# Substitutions in a minibinder against a DUF4304 domain-containing protein

The target was a DUF4304 domain-containing protein from Alphaproteobacteria.

Target sequence: MNAKEVAGVFTQLGWTPKRDIDRYAEKETGDRVVRILFTIKDLDDFQKFEGSHSIRTETFTAAVKEIEGGRGEYNDLLKVNFKNKVRFQEPEITRKHIEIACDKAIEWAMSVDIDQRYEELCSLDPATPGAAGVWHLAALALNQHTNKLLTYQKHFETGDRCGFVNFITKDYIDRAVILAEQNEAGL

Starting binder: MKIFEDAMGNMWVEVDEEELKKVAKALGIDPEIDDNSVGEGIPYRQNGKIYLQISSHVEKVEELQ

Folding the sequences together gives this model.
Amino acid sequence: MNAKEVAGVFTQLGWTPKRDIDRYAEKETGDRVVRILFTIKDLDDFQKFEGSHSIRTETFTAAVKEIEGGRGEYNDLLKVNFKNKVRFQEPEITRKHIEIACDKAIEWAMSVDIDQRYEELCSLDPATPGAAGVWHLAALALNQHTNKLLTYQKHFETGDRCGFVNFITKDYIDRAVILAEQNEAGL
Amino acid sequence: MKIFEDAMGNMWVEVDEEELKKVAKALGIDPEIDDNSVGEGIPYRQNGKIYLQISSHVEKVEELQ
Repeated sequence: MNAKEVAGVFTQLGWTPKRDIDRYAEKETGDRVVRILFTIKDLDDFQKFEGSHSIRTETFTAAVKEIEGGRGEYNDLLKVNFKNKVRFQEPEITRKHIEIACDKAIEWAMSVDIDQRYEELCSLDPATPGAAGVWHLAALALNQHTNKLLTYQKHFETGDRCGFVNFITKDYIDRAVILAEQNEAGL
Repeated sequence: MKIFEDAMGNMWVEVDEEELKKVAKALGIDPEIDDNSVGEGIPYRQNGKIYLQISSHVEKVEELQ
């Protein structure tokens, strides 16, 4: 199957395929959306499929987007570990392979403890490499850690960036504080 | 060089400047550091260290070790 046919199989299995920069499929499952970001490559005599499954919630995705000033879409709460991605190298990728990818993604997604994940994100070191600082700020804002966000804000005012990556500006911190205050007000 | 997985499941390598050149050559990417961008294949500096997201190319980078 080619990538378009794979998307068609996802639709037949009750998923919503999408394409922007990447191809993925989503399915609402309980209190979370399960996503499979997928690639399919043609080799001489074989196809290689890789599915990277993740979960998102509307609340966390919206918080990240707000903190980033409206640029972030589909920010996952958690992705499967690299070693546990679904991988096939076969003469041809079939519907059965996509069924297995879907089943594994759902099983994994429903095993995730969202509250524990928020605790992990709230405990992240701001000096953690990359975009993790944004997820940390979003988790703090959604879990009533307003005082910690205010502490970061005070540090930024004095030129102490707390180890956050350079693209996380004071505007990110300010928006996280506003979001936290809105959340405490009971929305 | 040190390959690691972040809290969101993205794969990274921590490199020095010479390791960055070697990895960039192997992956066919620009080794120019950009501290203000986020993306796979864009090296950036944080707290004195250089990081590169390599999620699509982990096997190739592992071969350089």

All structures and changes in binding described here were predicted, not measured.

## Trial 1: F4R+N47L

The F4R+N47L variant's predicted binding fell far below that of the parent, the starting design. F4 had rested against target P129, while N47 had touched target G163 and hydrogen-bonded to its backbone. Arginine put a charge beside a nonpolar ring, and leucine's side chain cannot hydrogen-bond. Either could have hurt, but the variant had no reliable pose to inspect.

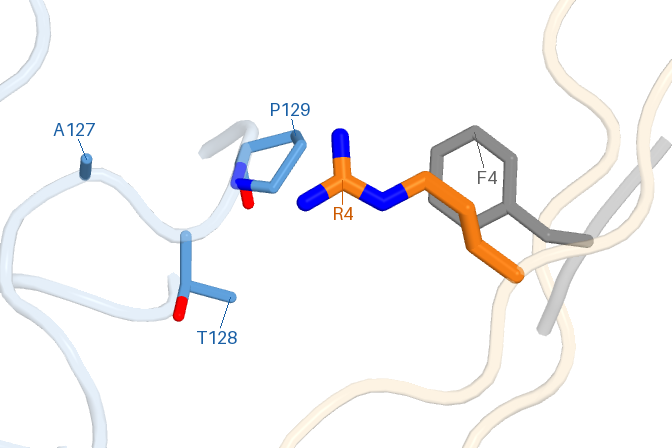
F4R overlaid on the parent's pose, with the old side chain gray, the new one orange and target A127, T128 and P129 blue. Each close-up shows one of several predicted models, with close polar atoms joined by dashes; the discussion ignores those that don't recur across predictions.

## Trial 2: F4W+N47M

F4W+N47M made for a worse predicted binder. Tryptophan kept position 4 aromatic but added bulk, and methionine removed the amide at 47. With no dependable model of the complex, their effects remained unclear.

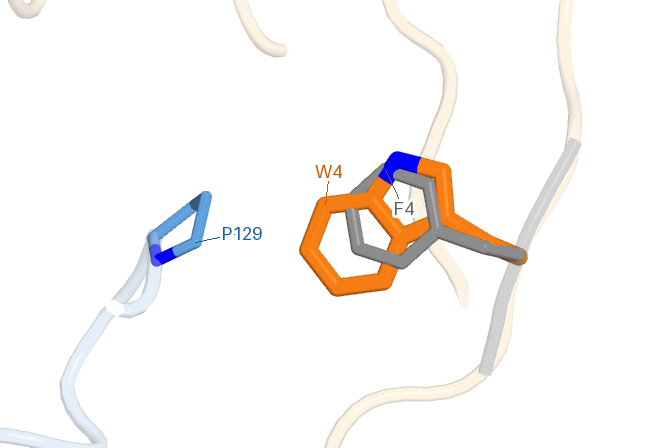
F4W beside target P129.

## Trial 3: Y44Q+E59D

With Y44Q+E59D, the model showed essentially no net effect on binding. Glutamine kept the strand residue Y44's hydrogen bond to the target's G130 backbone but lost its packing on V165. Helix position 59 had no lasting contact either way. Binder D35 and V38 gained contacts with target N166 and G130, respectively, perhaps offsetting binder Q46's lost bonds to A127, T128 and G130. The parent was kept.

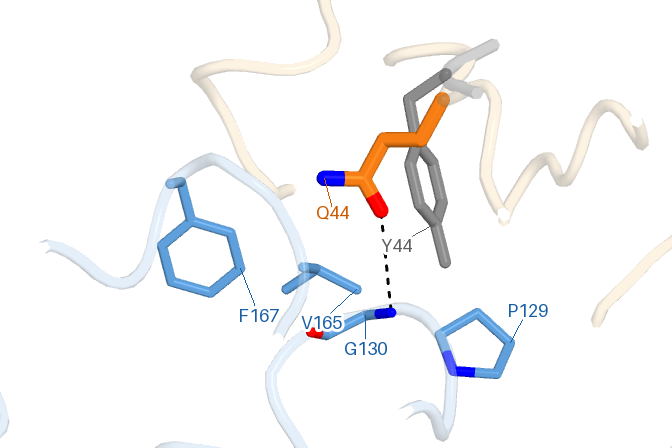
Y44Q with target P129, G130, V165 and F167.

## Trial 4: E5S

Once E5S was introduced, the predicted interaction weakened. E5, on the first strand, had lain against target N81 and hydrogen-bonded to the F82 backbone. Serine was probably too short to do the same, although the variant could not be placed with confidence.

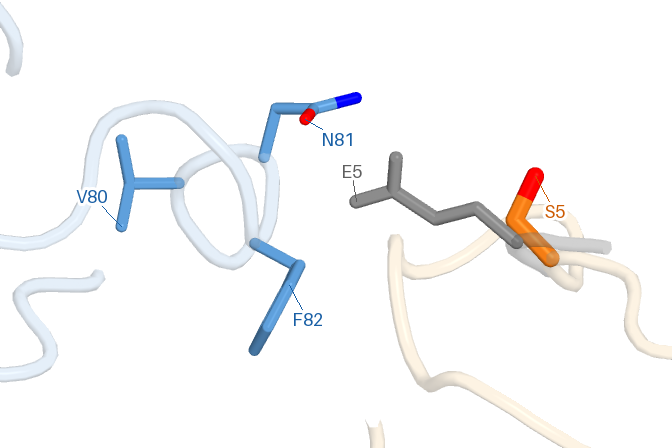
E5S with target V80, N81 and F82.

## Trial 5: D16T+H57F

The D16T+H57F variant outperformed the parent in predicted binding and replaced it. Neither loop position touched the target consistently, before or after, so the contacts did not explain the gain.

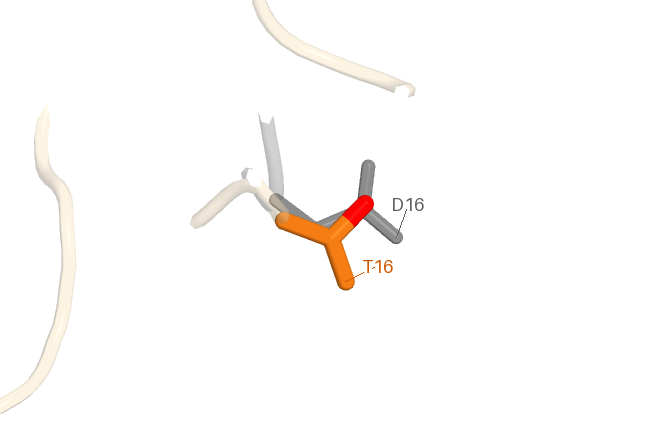
D16T, with no target residue near enough to draw.

## Trial 6: D35E+Q46K

D35E+Q46K made for a much worse binder in the prediction. The loop residue D35 had bonded to target N166 through its own backbone. Q46, on the third strand, had touched target V165 and hydrogen-bonded to the backbones of A127, T128, G130 and G163. Glutamine both donates and accepts hydrogen bonds, whereas lysine only donates. That made Q46K the likelier culprit, though it was not isolated and no trustworthy pose emerged.

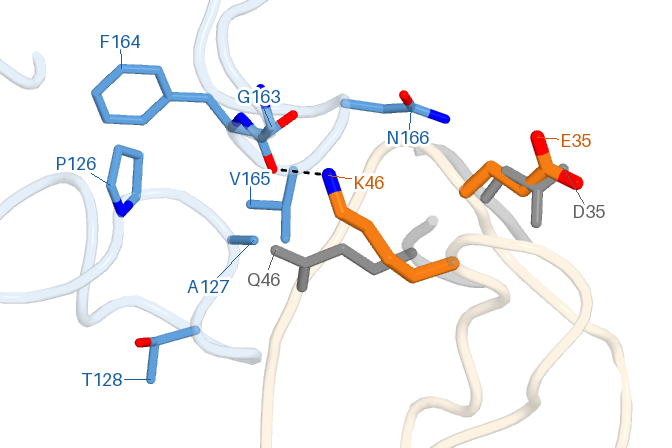
Q46K and D35E with target P126 to T128 and G163 to N166.

## Trial 7: E5R+Q46S

E5R+Q46S brought a large impairment in computed binding. Arginine reversed the charge of the side chain bonded to target F82, and serine probably lacked the reach for Q46's backbone partners. The variant's placement was too uncertain to check either idea.

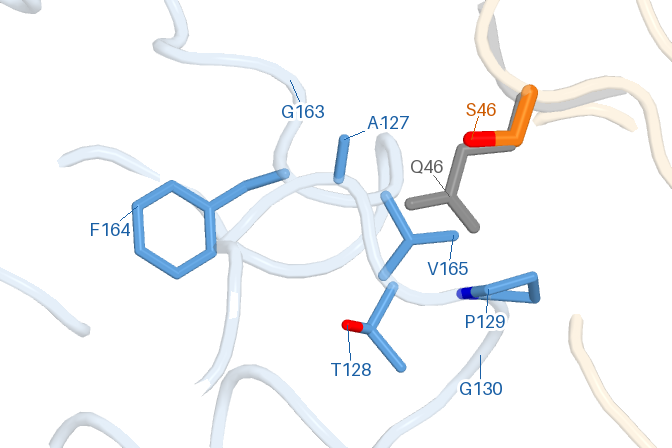
Q46S overlaid on the parent's pose, with target A127 to G130 and G163 to V165.

## Trial 8: Y44M

With Y44M in place, the modelled interaction strengthened, and the variant became the parent. Methionine gave up tyrosine's bond to target G130 and its contact with V165, settling against P129 and G130 instead. Binder V38 also gained contact with G130. Flexible nonpolar packing apparently more than covered the lost bond in this background.

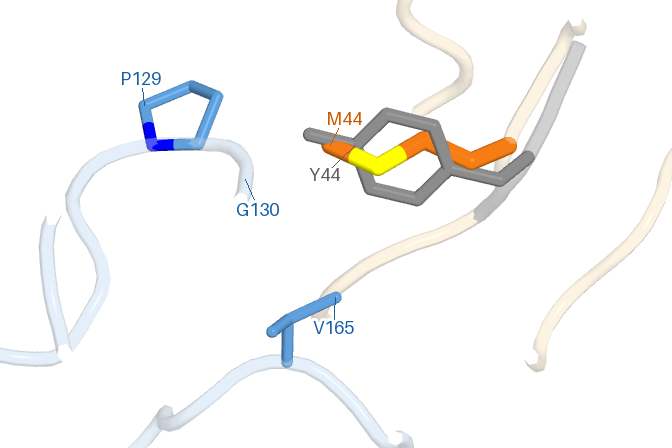
Y44M with target P129, G130 and V165.

## Trial 9: M11P+M44Y

The M11P+M44Y variant underperformed the parent in predicted binding. Proline still touched target F82, as M11 had, but lacks a backbone NH and may have distorted the second strand. Tyrosine regained the G130 bond and V165 contact while leaving P129. Binder Q46 lost its own G130 bond, whereas E5 and D6 gained contacts. Either substitution could have contributed to the decline.

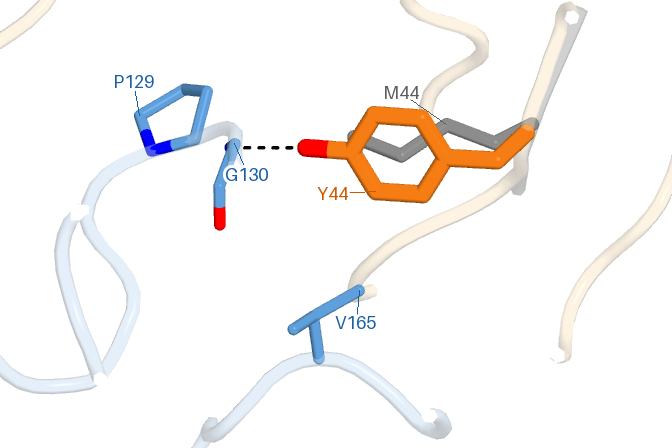
M44Y with target P129, G130 and V165.

## Trial 10: W12Q+E63K

W12Q+E63K made for a better predicted binder, and both were carried forward. W12, on the second strand, had leaned on target G130. Glutamine made no persistent contact, binder V38 also left G130, and helix position 63 stayed out of the interface. The contacts did not account for the gain, but tryptophan appeared dispensable.

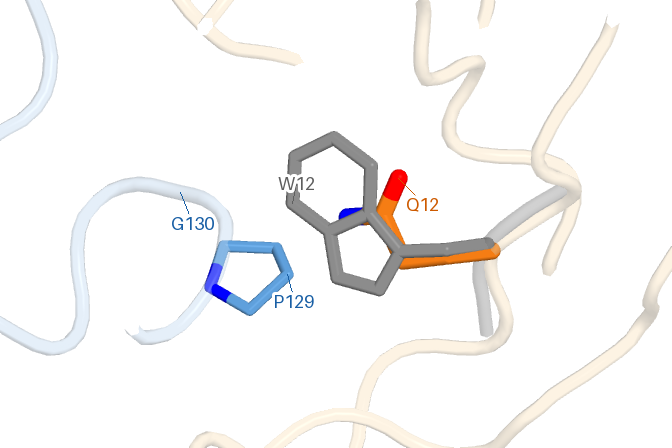
W12Q with target P129 and G130.

## Trial 11: V38W+N47S

After V38W+N47S, computed binding was severely impaired. The loop residue V38 had contacted target F167, and tryptophan spread onto Y74, G130 and A131 as well. Serine lost N47's bond to target G163 and only grazed that residue and A127. The missing bond, the added bulk or both may have outweighed the wider contact.

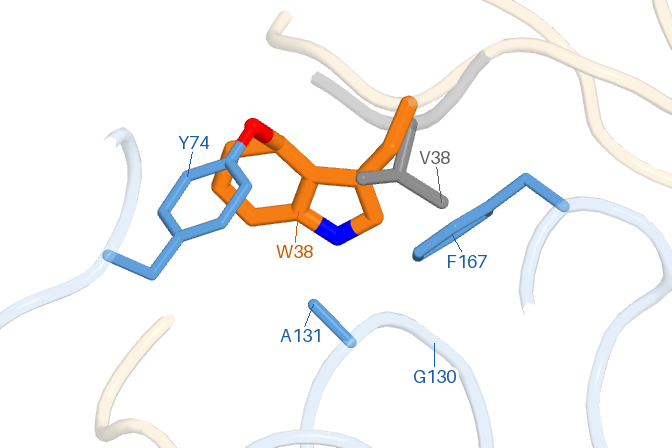
V38W with target Y74, G130, A131 and F167.

## Trial 12: A7V+D35G

With A7V+D35G, the predicted interaction persisted largely unaltered, so neither was kept. Valine retained A7's backbone bond to target R117 and contact with L124, and also reached A132 and W135. Binder M8 gained packing on target L77 and L78 and a backbone bond with K79. Glycine, however, lost D35's contact with target N166 and merely brushed F167. The gains and loss may have cancelled.

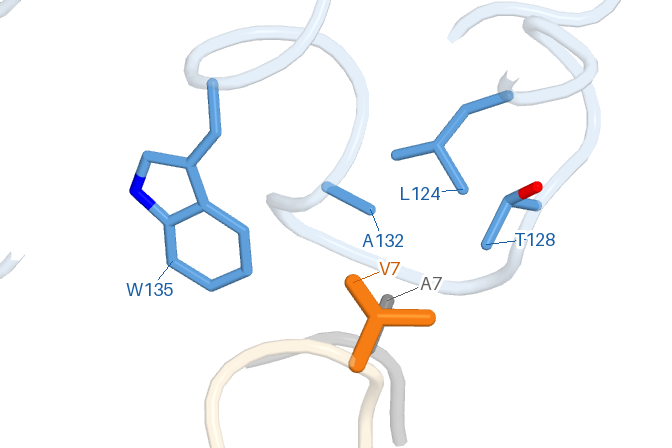
A7V with target L124, T128, A132 and W135.

## Trial 13: N36H+V58D

The N36H+V58D variant was predicted to bind far less well than the parent. Loop position 36 only skimmed the target with either side chain. V58, on the second helix, had packed against target F82, which aspartate hardly reached. A carboxylate is a poor partner for a phenyl ring, so V58D was the more plausible cause.

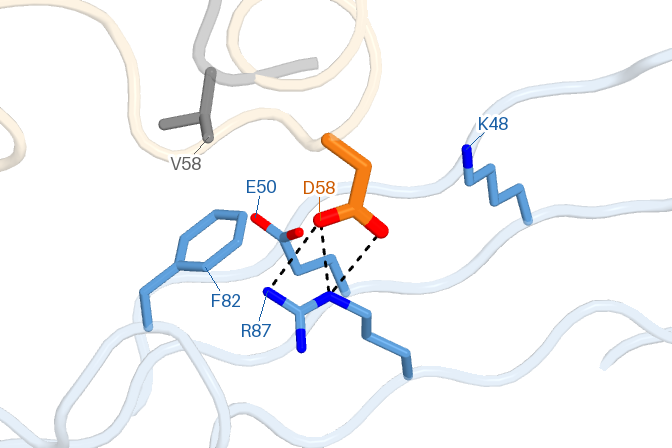
V58D with target K48, E50, F82 and R87, the old binder overlaid on the new pose.

## Trial 14: M8K+Q46M

M8K+Q46M made for a far worse modelled binder. The loop residue M8 had nestled against target A131, A132 and W135, a nonpolar patch unlikely to welcome lysine's charge. Methionine at 46 could not reproduce glutamine's hydrogen-bond network. Both explanations remained inferences, since no credible pose was found.

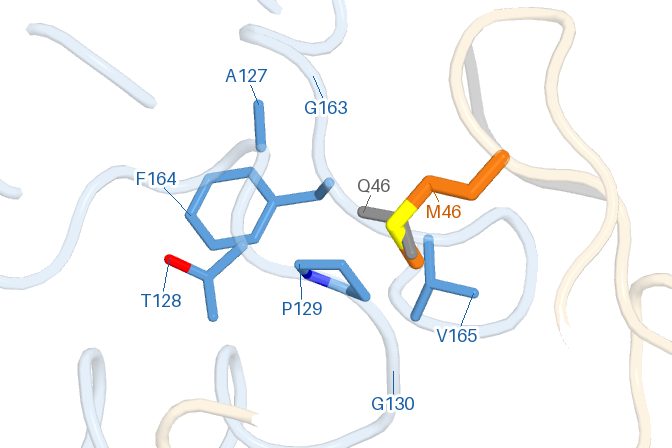
Q46M overlaid on the parent's pose, with target A127 to G130 and G163 to V165.

## Trial 15: D35E+M44Y

D35E+M44Y enhanced predicted binding, and both were kept. D35 had simply touched target N166, whereas the longer glutamate hydrogen-bonded to it through both side chain and backbone. Tyrosine traded methionine's contact with target P129 for the G130 backbone bond, retaining packing on G130 and V165. Since methionine had beaten tyrosine in trial 8, E35 may have driven the gain, or the preference at 44 may have depended on the background.

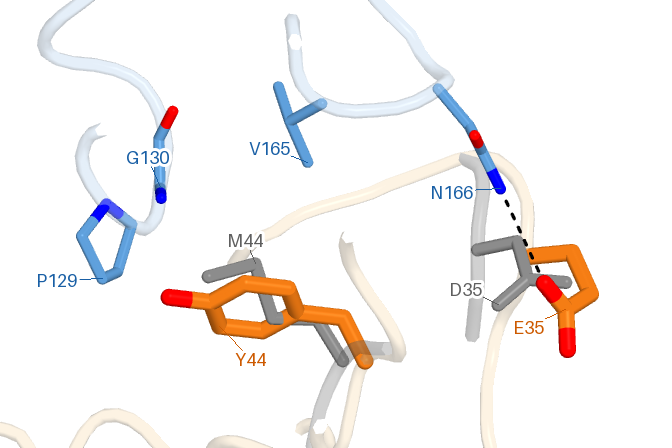
M44Y and D35E with target P129, G130, V165 and N166.

## The resulting design

The best design carried W12Q+D16T+D35E+H57F+E63K, with position 44 back to tyrosine. It was predicted to bind far better than the starting design, with a confidently modelled interface.

Final binder: MKIFEDAMGNMQVEVTEEELKKVAKALGIDPEIDENSVGEGIPYRQNGKIYLQISSFVEKVEKLQ

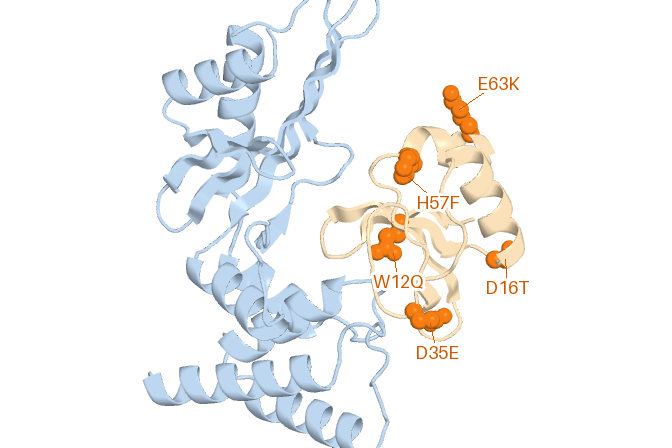
The final complex, with the target pale blue, the binder pale orange and side chains that differ from the start as orange spheres.

## What this target wants from a binder

The predictions favored polar side chains facing the exposed backbone of the target's loops. Binder Q46 bonded to target A127, T128, G130 and G163, N47 to G163, and E5 to F82. Every variant replacing one of these three fared worse, though only E5S was tested alone. Glutamate at binder position 35 added bonds to target N166.

Around these, the models favored nonpolar packing: binder F4 and Y51 on target P129, M11 and V58 on F82, M8 on A131, A132 and W135, and V38 on F167. Binder position 7 took a small nonpolar residue and bonded through its backbone to target R117. Position 44 accommodated tyrosine or methionine beside target G130.

The predictions argued against shortening E5, removing the amides at 46 and 47, or placing charges at 4, 8 and 58. Proline at 11 and tryptophan at 4 or 38 were also suspect. Most of these warnings came from paired substitutions, so the blame on any single one remained tentative.